# Side-chain replacements in a nanobody directed at ApaG

The site on the bacterial protein ApaG consists largely of β-strands, with hydrophobic side chains lying among charged and polar ones. A binder must cover the nonpolar surface while leaving polar groups either solvated or paired. The binder here is a 122-residue nanobody. All structures and effects on binding are computational predictions, not measurements.

Target sequence: MSAENKILIEVFPRYIADQSMPSAHKYAFAYTIKITNAGATAAKLISRHWLITDANGKVEDVRGEGVIGKTPYLKPGEEFTYTSGALIETAVGVMQGEYTMLSDSGENFDVPIPRFTLSIPRTLH

Starting nanobody: EVQLVESGGGLVQPGRSLTLSCAASGFSVRFSVLGWYRQAPGKQRELVALIFIFGSYSADSVKGRFTISRDNAKNSIYLQMNSLRPEDTALYYCAKESSSLMAVPDPESAYWGQGTQVTVSS

The two are predicted to dock like this:
């Protein structure tokens, strides 16, 4: 990713107990993502690609246009924050992926999303 | 078997309101991302509204006029359409995301209903 096309990704996952039903193997997680254009050129988020792995080793590959029904356009220094979710069959899982961006220069470029863990809260006693 | 059955469409005058329903079977709407799409003649299918665990989203073209809602007991979602305009004329589809992600349904992997027609004309 060039200095002109520098996108920073921060991910904040959390467990959503009231939308989960562990007795039915349904574990709901939210993840809030903050996307910052730290580059010199404006860019538009056009698509996403996710890999979700649960504790049983089940892997799901998901692709789609935009995020939450939007294709945010970010000028240098601008940021966009959104929250989405995942429903997995295990209490622990891992997500990773990428966004595809379109720069104002007309160049498509991929932005890796750091791998992060989905996990229920633990009590250490 | 996943099924989505839309209803509530019809012919209405501009400025009036209409409520669409989507009855789901084979899965729980509580744990799903669902949405309404529409397709006017000669146009591409476009997202109208989404509902997910943290809230809802409406497309800019209908923002402030259309509201999506969910009734877990009836396993259904609804689209309340207010202040209808002739450009809202379209076939309206209910869609379900097929993945474990609670994100916008992908047209190639989503489950779709057969649609319900809304026609807005004087």
């Amino acid at each position: 990713m060039s200095a002109e096309n520098k996108i920073l990704i921060e991910v904040f996952p959390r467990y959503i107990a009231d939308q989960s039903m562990p007795s039915a193997h349904k574990y709901a997680f939210a993840y809030t993502i903050k996307i910052t254009n730290a580059g010199a050129t404006a860019a538009k988020l056009i698509s996403r690609h996710w890999l979700i792995t649960d504790a049983n080793g089940k892997v799901e590959d998901v692709r789609g246009e935009g995020v939450i029904g939007k294709t945010p356009y970010l000028k240098p220094g601008e940021e966009f924050t959104y929250t989405s979710g995942a429903l997995i069959e295990t209490a622990v899982g891992v997500m990773q992926g990428e966004y595809t961006m379109l720069s104002d220069s007309g160049e498509n470029f991929d932005v890796p999303i750091p791998r992060f863990t989905l996990s229920i809260p633990r009590t250490l006693h | 078997e996943v099924q989505l059955v839309e209803s509530g469409g019809g012919l209405v005058q501009p400025g009036r309101s209409l409520t669409l329903s989507c009855a789901a079977s084979g899965f729980s709407v509580r744990f799903s991302v669902l949405g309404w799409y529409r397709q006017a003649p000669g146009k591409q299918r476009e997202l109208v509204a989404l509902i997910f665990i943290f809230g809802s989203y409406s497309a800019d073209s209908v923002k402030g006029r259309f509201t999506i809602s969910r009734d877990n007991a009836k396993n259904s979602i609804y689209l309340q359409m207010n202040s209808l305009r002739p450009e809202d004329t379209a076939l309206y589809y209910c869609a379900k995301e097929s993945s474990s992600l609670m994100a916008v349904p992908d047209p190639e992997s989503a489950y779709w209903g057969q649609g319900t027609q809304v026609t807005v004309s004087s």

Numbering is sequential along each chain and follows no antibody scheme. Every replacement is in the binder, and each mutant is compared with the parent, the best design up to that point.

## 1. F54D + S99T + S100N

With F54D + S99T + S100N, the nanobody is predicted to bind more loosely. Neither this mutant nor the starting design adopts a reliable pose, so contacts cannot explain the difference. The starting design remains the parent.

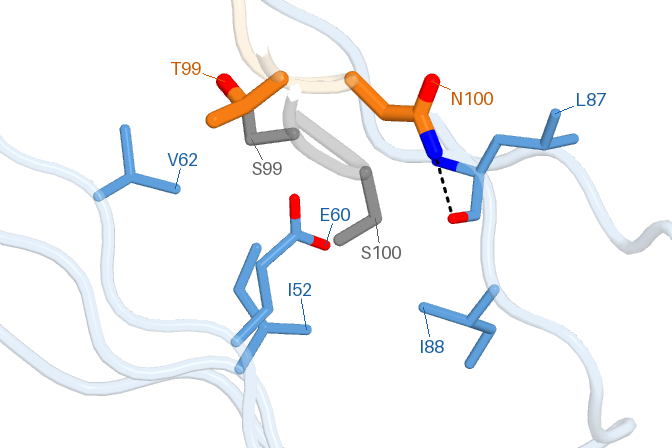
S99T and S100N near target I52, E60, V62 and L87, with old side chains gray, new ones orange and target residues blue. These views use one predicted model apiece and draw its polar contacts as dashes; the text counts only contacts that most of the models share.

## 2. G55L + S98T

The G55L + S98T mutant is expected to bind far more tightly and becomes the parent. A defined pose emerges, with L55 in CDR2 resting against target T83 and S84, and T98 in CDR3 grazing target E60. Leucine plausibly supplies packing surface that glycine lacks, although neither replacement is tested alone.

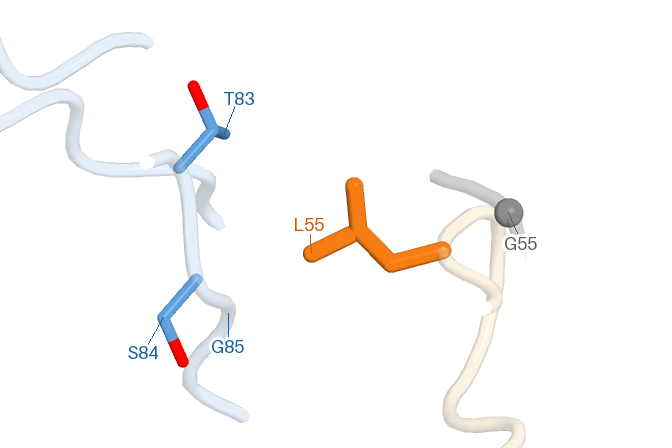
G55L beside target T83, S84 and G85.

## 3. Y57N

In the Y57N mutant, predicted binding is roughly preserved. The tyrosine lies against target I68 and hydrogen-bonds to the T83 backbone, whereas asparagine bonds to the I68 backbone. The exchange appears about even, and the parent is retained.

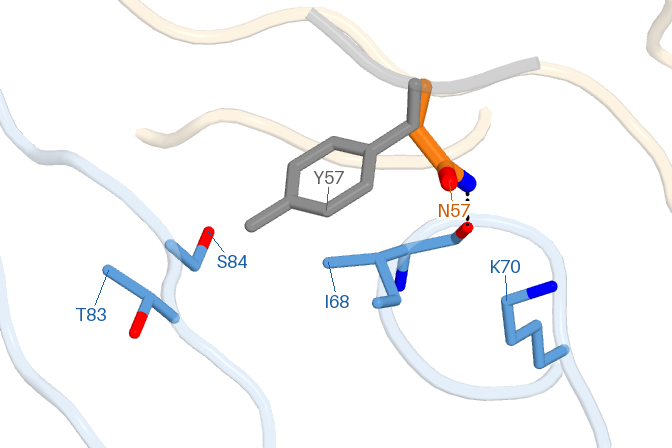
Y57N among target I68, K70, T83 and S84.

## 4. R30K + S99Y

On making R30K + S99Y, computed affinity stays about level. Binder position 30 loses its marginal contact with target S20 and M21. Y99 packs against target V62, which serine only brushes, but binder L101 loses target M95. These changes may offset one another, and neither replacement is kept.

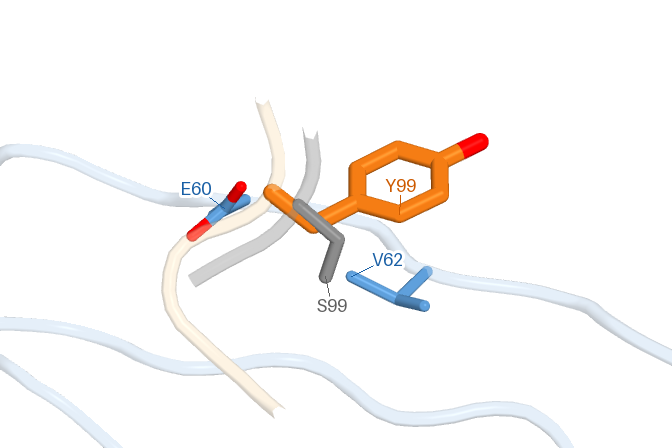
S99Y beside target E60 and V62.

## 5. Y57N + A103Q + P105A

Bearing Y57N + A103Q + P105A, the nanobody is modelled to bind more strongly, and all three are carried forward. N57 again bonds to the target I68 backbone. Q103 hydrogen-bonds to target R48, which alanine scarcely reaches, while position 105 has no lasting contact before or after. Since Y57N alone is neutral, the new bond to R48 is a plausible cause, though an indirect effect of removing proline remains possible.

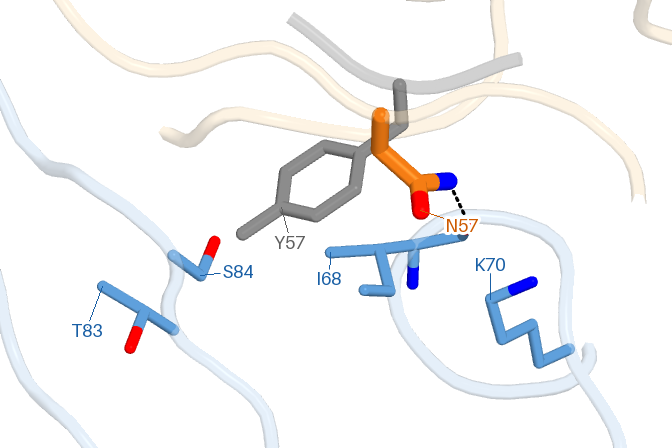
Y57N with target I68, K70, T83 and S84.

## 6. F52E

With F52E, binding is expected to be far weaker, and the parent stands. The phenyl ring covers target G85, A86 and L87, whereas glutamate offers a hydrogen bond to target S84. Binder I53 also shifts from target A28 to L87, and binder N57 loses its backbone partner. The new bond probably cannot repay the lost packing and the cost of desolvating a carboxylate.

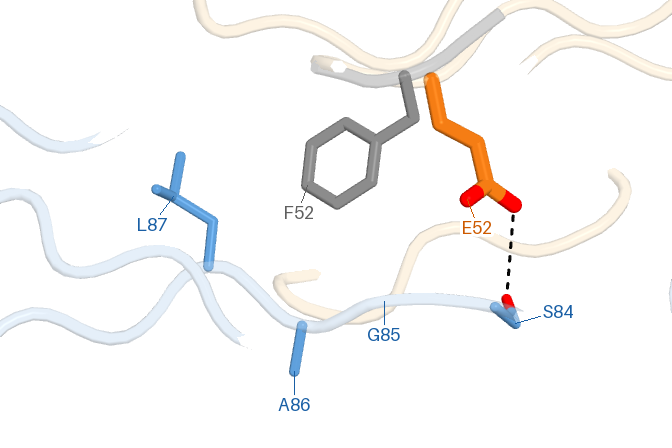
F52E against target S84, G85, A86 and L87.

## 7. I53R + S100T

I53R + S100T gives much looser predicted binding and is discarded. T100 keeps the hydrogen bonds of serine and adds packing against target E60. R53 hydrogen-bonds to target Q19 but gives up A28, while binder F54 loses target A30 and binder L55 loses target T83 and S84. Disrupted CDR2 packing is the likelier explanation, but the replacements are not separated.

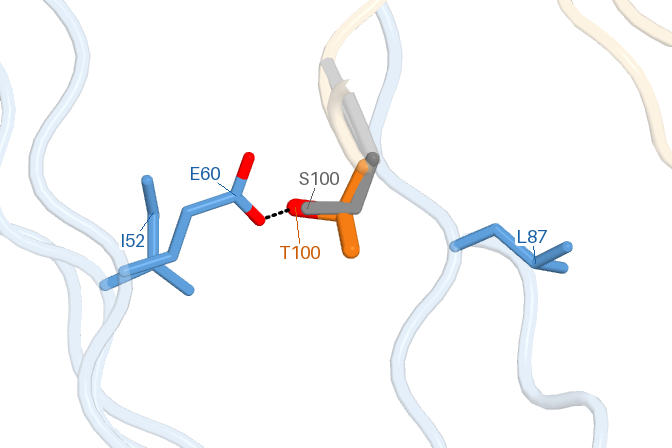
S100T near target I52, E60 and L87.

## 8. R30E + V104I

The R30E + V104I mutant is predicted to bind less tightly than the parent and is dropped. Position 30 loses faint contacts with target D18, S20 and M21, and position 104 stays peripheral, near target G69. The binder M102 backbone loses its hydrogen bond to target S84. That loss, or an acid placed near target D18, might contribute, but the direct contacts explain little.

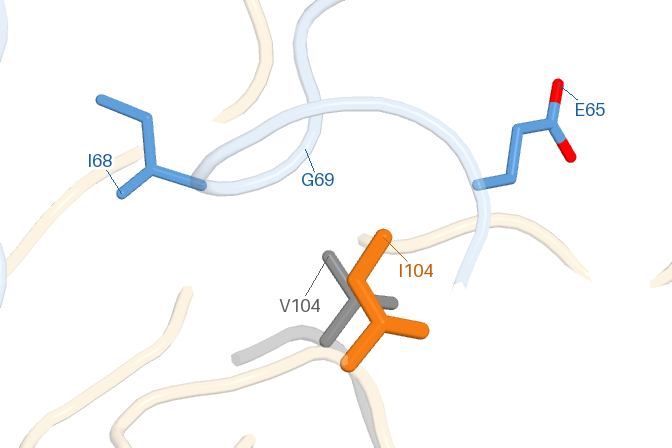
V104I near target E65, I68 and G69.

## 9. F31D + Q103D

In the F31D + Q103D mutant, the modelled interaction is weakened, so the parent is kept. D31 forms a salt bridge with target K26, and D103 with target R48. However, the packing of binder F31 against target M21 and L87 disappears. Ion pairs compete with water and may be worth less here than that nonpolar contact.

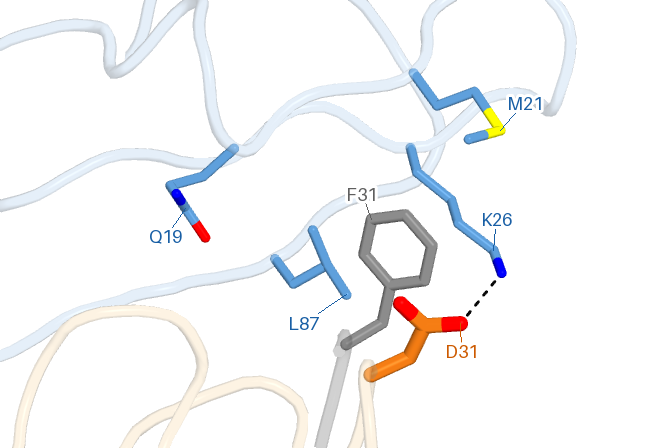
F31D among target Q19, M21, K26 and L87.

## 10. F54D

When F54D is made alone, computed affinity goes up, and this mutant becomes the parent. Phenylalanine contacts target I16, Q19 and A30. Aspartate stays against Q19 and hydrogen-bonds to it through the binder backbone. Binder I53 gains packing with target I16, as does N57 with target I68, and the binder S58 backbone bonds to target K70. A better-seated CDR2 apparently outweighs the like charge of nearby target D18. Mutant 1 also contains F54D, but with other replacements and in a different background.

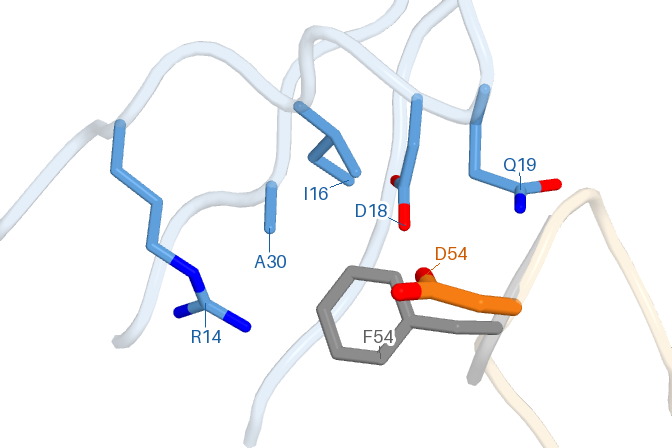
F54D with target R14, I16, D18, Q19 and A30.

## 11. L101A

Bearing L101A, the nanobody binds with essentially unchanged predicted strength. Leucine touches target W50, I52, V62, A86 and M95, of which alanine retains only V62. New hydrogen bonds, from binder S100 to the target L87 backbone and from the binder M102 backbone to target R48, may compensate. Yet M102 also loses contacts at target S84 and G85, so the tolerance is not fully explained. L101 stays.

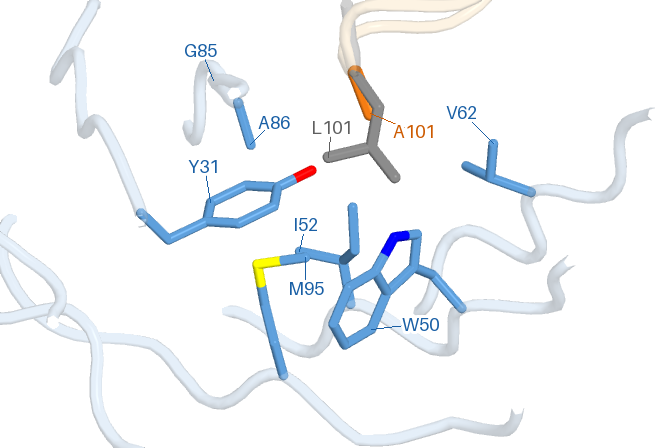
L101A facing target W50, I52, V62, A86 and M95.

## 12. F31T + D54Y + S99R

With F31T + D54Y + S99R, the nanobody is expected to bind far less tightly, and none is adopted. T31 hydrogen-bonds to target K26 but abandons M21 and L87. Y54 lies against target I16 and Q19 without the backbone hydrogen bond, and R99 gains a salt bridge to target E60 and contacts with D61 and V62. The losses at binder positions 31 and 54 probably dominate, consistent with mutants 9 and 10.

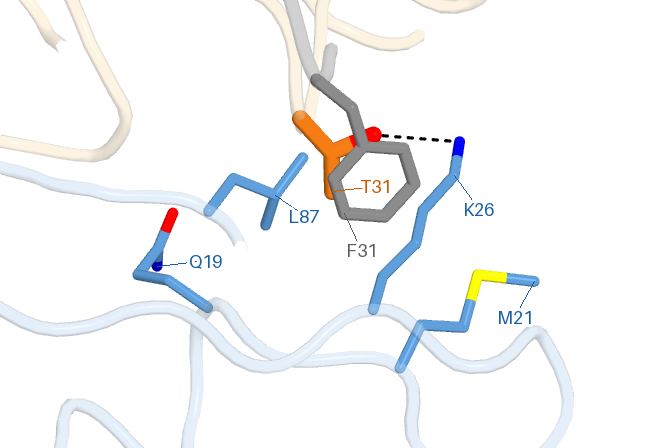
F31T among target Q19, M21, K26 and L87.

## 13. S100H

The S100H nanobody is predicted to bind much like the parent, which is retained. Histidine trades the side-chain hydrogen bond to target E60 for packing against L87, while binder L101 exchanges target M95 for Y31. The main chain at position 100 still bonds to target E60 and L87, which may explain the tolerance.

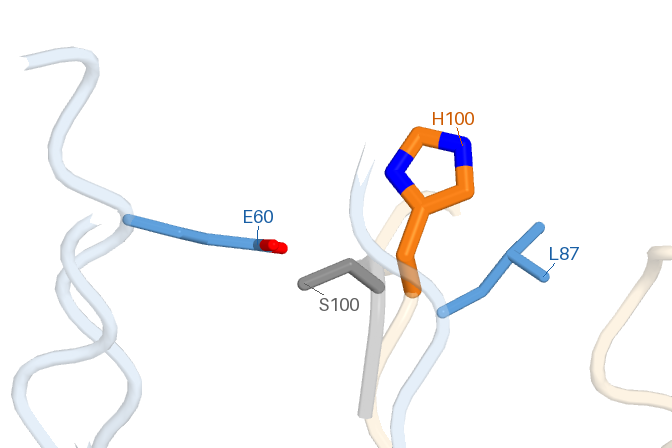
S100H with target E60 and L87.

## 14. F52M

Taken alone, F52M is expected to bind about as tightly as the parent. Methionine covers target G85, A86 and L87 just as phenylalanine does. Together with F52E, this suggests a need for nonpolar bulk that does not have to be aromatic. F52 is kept.

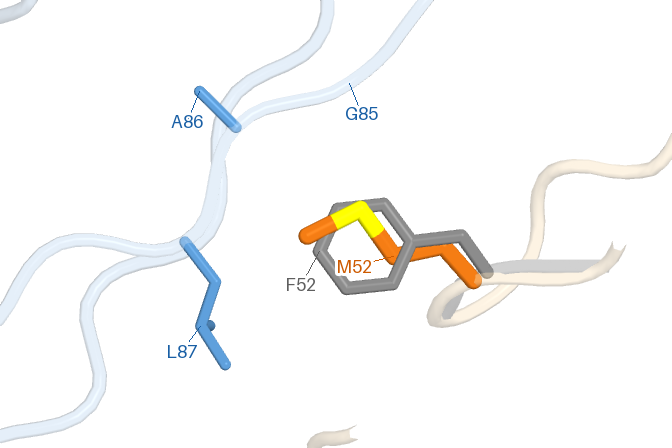
F52M against target G85, A86 and L87.

## 15. I53F + S58Y

In the I53F + S58Y mutant, modelled binding is about the same, and the parent stands. F53 keeps target Q19 and A28 and swaps I16 for L87, while Y58 preserves the backbone bond to target K70. Binder F52, D54 and L55 each lose some packing, perhaps balanced by new hydrogen bonds from binder N57 and R70 to the target T83 backbone and Q19, respectively.

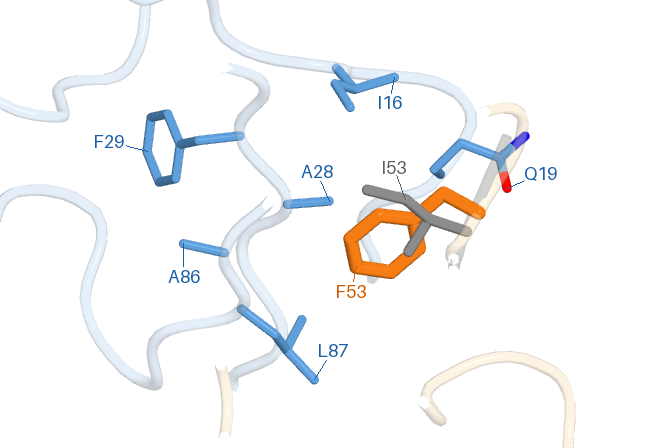
I53F among target I16, Q19, A28 and L87.

## 16. N57D

On making N57D, predicted affinity holds roughly steady. Asparagine packs against target I68 and bonds to its backbone, whereas aspartate forms a salt bridge with target K70. As in mutant 3, this position seems to have comparable alternatives. N57 remains.

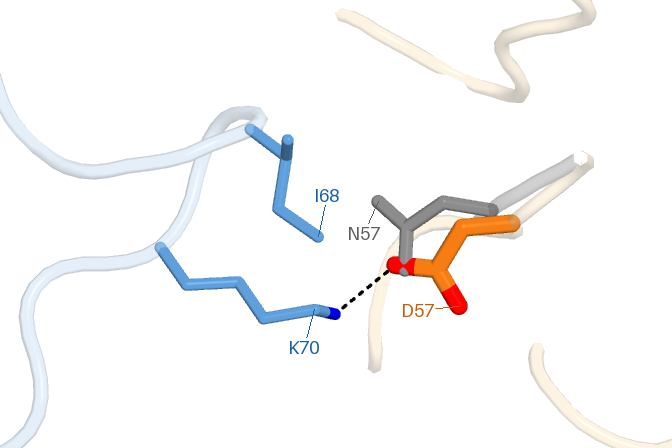
N57D beside target I68 and K70.

## 17. F52A + S100N

Bearing F52A + S100N, the nanobody is computed to bind far less strongly, and the pair is discarded. Alanine no longer reaches target G85, A86 or L87, and binder N57 and S58 lose contacts with target I68 and K70, although binder I53 picks up target G85 and L87. N100 makes the same contacts as the tolerated H100, which points to the missing ring as the probable cause.

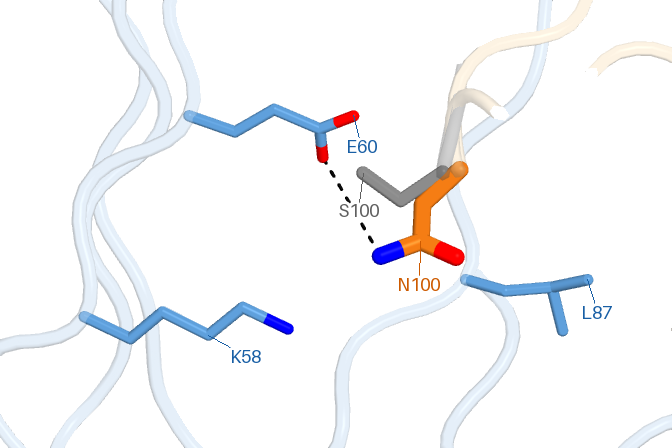
S100N near target K58, E60 and L87.

## The resulting design and the preferences of the site

The best design is mutant 10, carrying F54D + G55L + Y57N + S98T + A103Q + P105A. Its interface is confidently modelled, and its predicted binding is far better than that of the starting nanobody.

Final sequence: EVQLVESGGGLVQPGRSLTLSCAASGFSVRFSVLGWYRQAPGKQRELVALIFIDLSNSADSVKGRFTISRDNAKNSIYLQMNSLRPEDTALYYCAKETSSLMQVADPESAYWGQGTQVTVSS

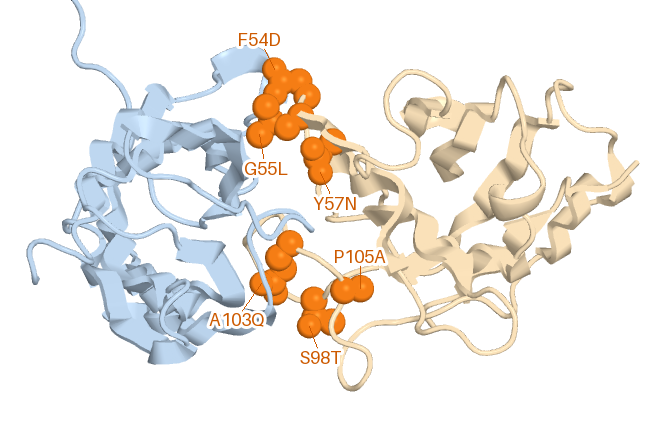
The final complex, with the target pale blue, the binder pale orange and side chains that differ from the start as orange spheres.

The predictions favor substantial nonpolar side chains in CDR1 and CDR2. The clearest case is binder position 52, where phenylalanine or methionine covers target G85 to L87. Combined replacements also support F31 against target M21 and L87, isoleucine or phenylalanine at 53 against target A28, and L55 against target T83 and S84.

Polar contacts complete the interface. Aspartate is preferred to phenylalanine at binder position 54, beside target Q19, and Q103 provides a partner for target R48. In CDR3, the backbones of S100 and M102 pair with those of target L87 and G85. Binder positions 57, 58, 99, 100 and 101 each tolerate some change of side chain.

The predictions disfavor glutamate at binder position 52 and, in combined replacements, alanine at 52, arginine at 53 and small polar residues at 31. Mutants that give up nonpolar packing at these positions for a hydrogen bond or salt bridge are consistently predicted to bind more weakly.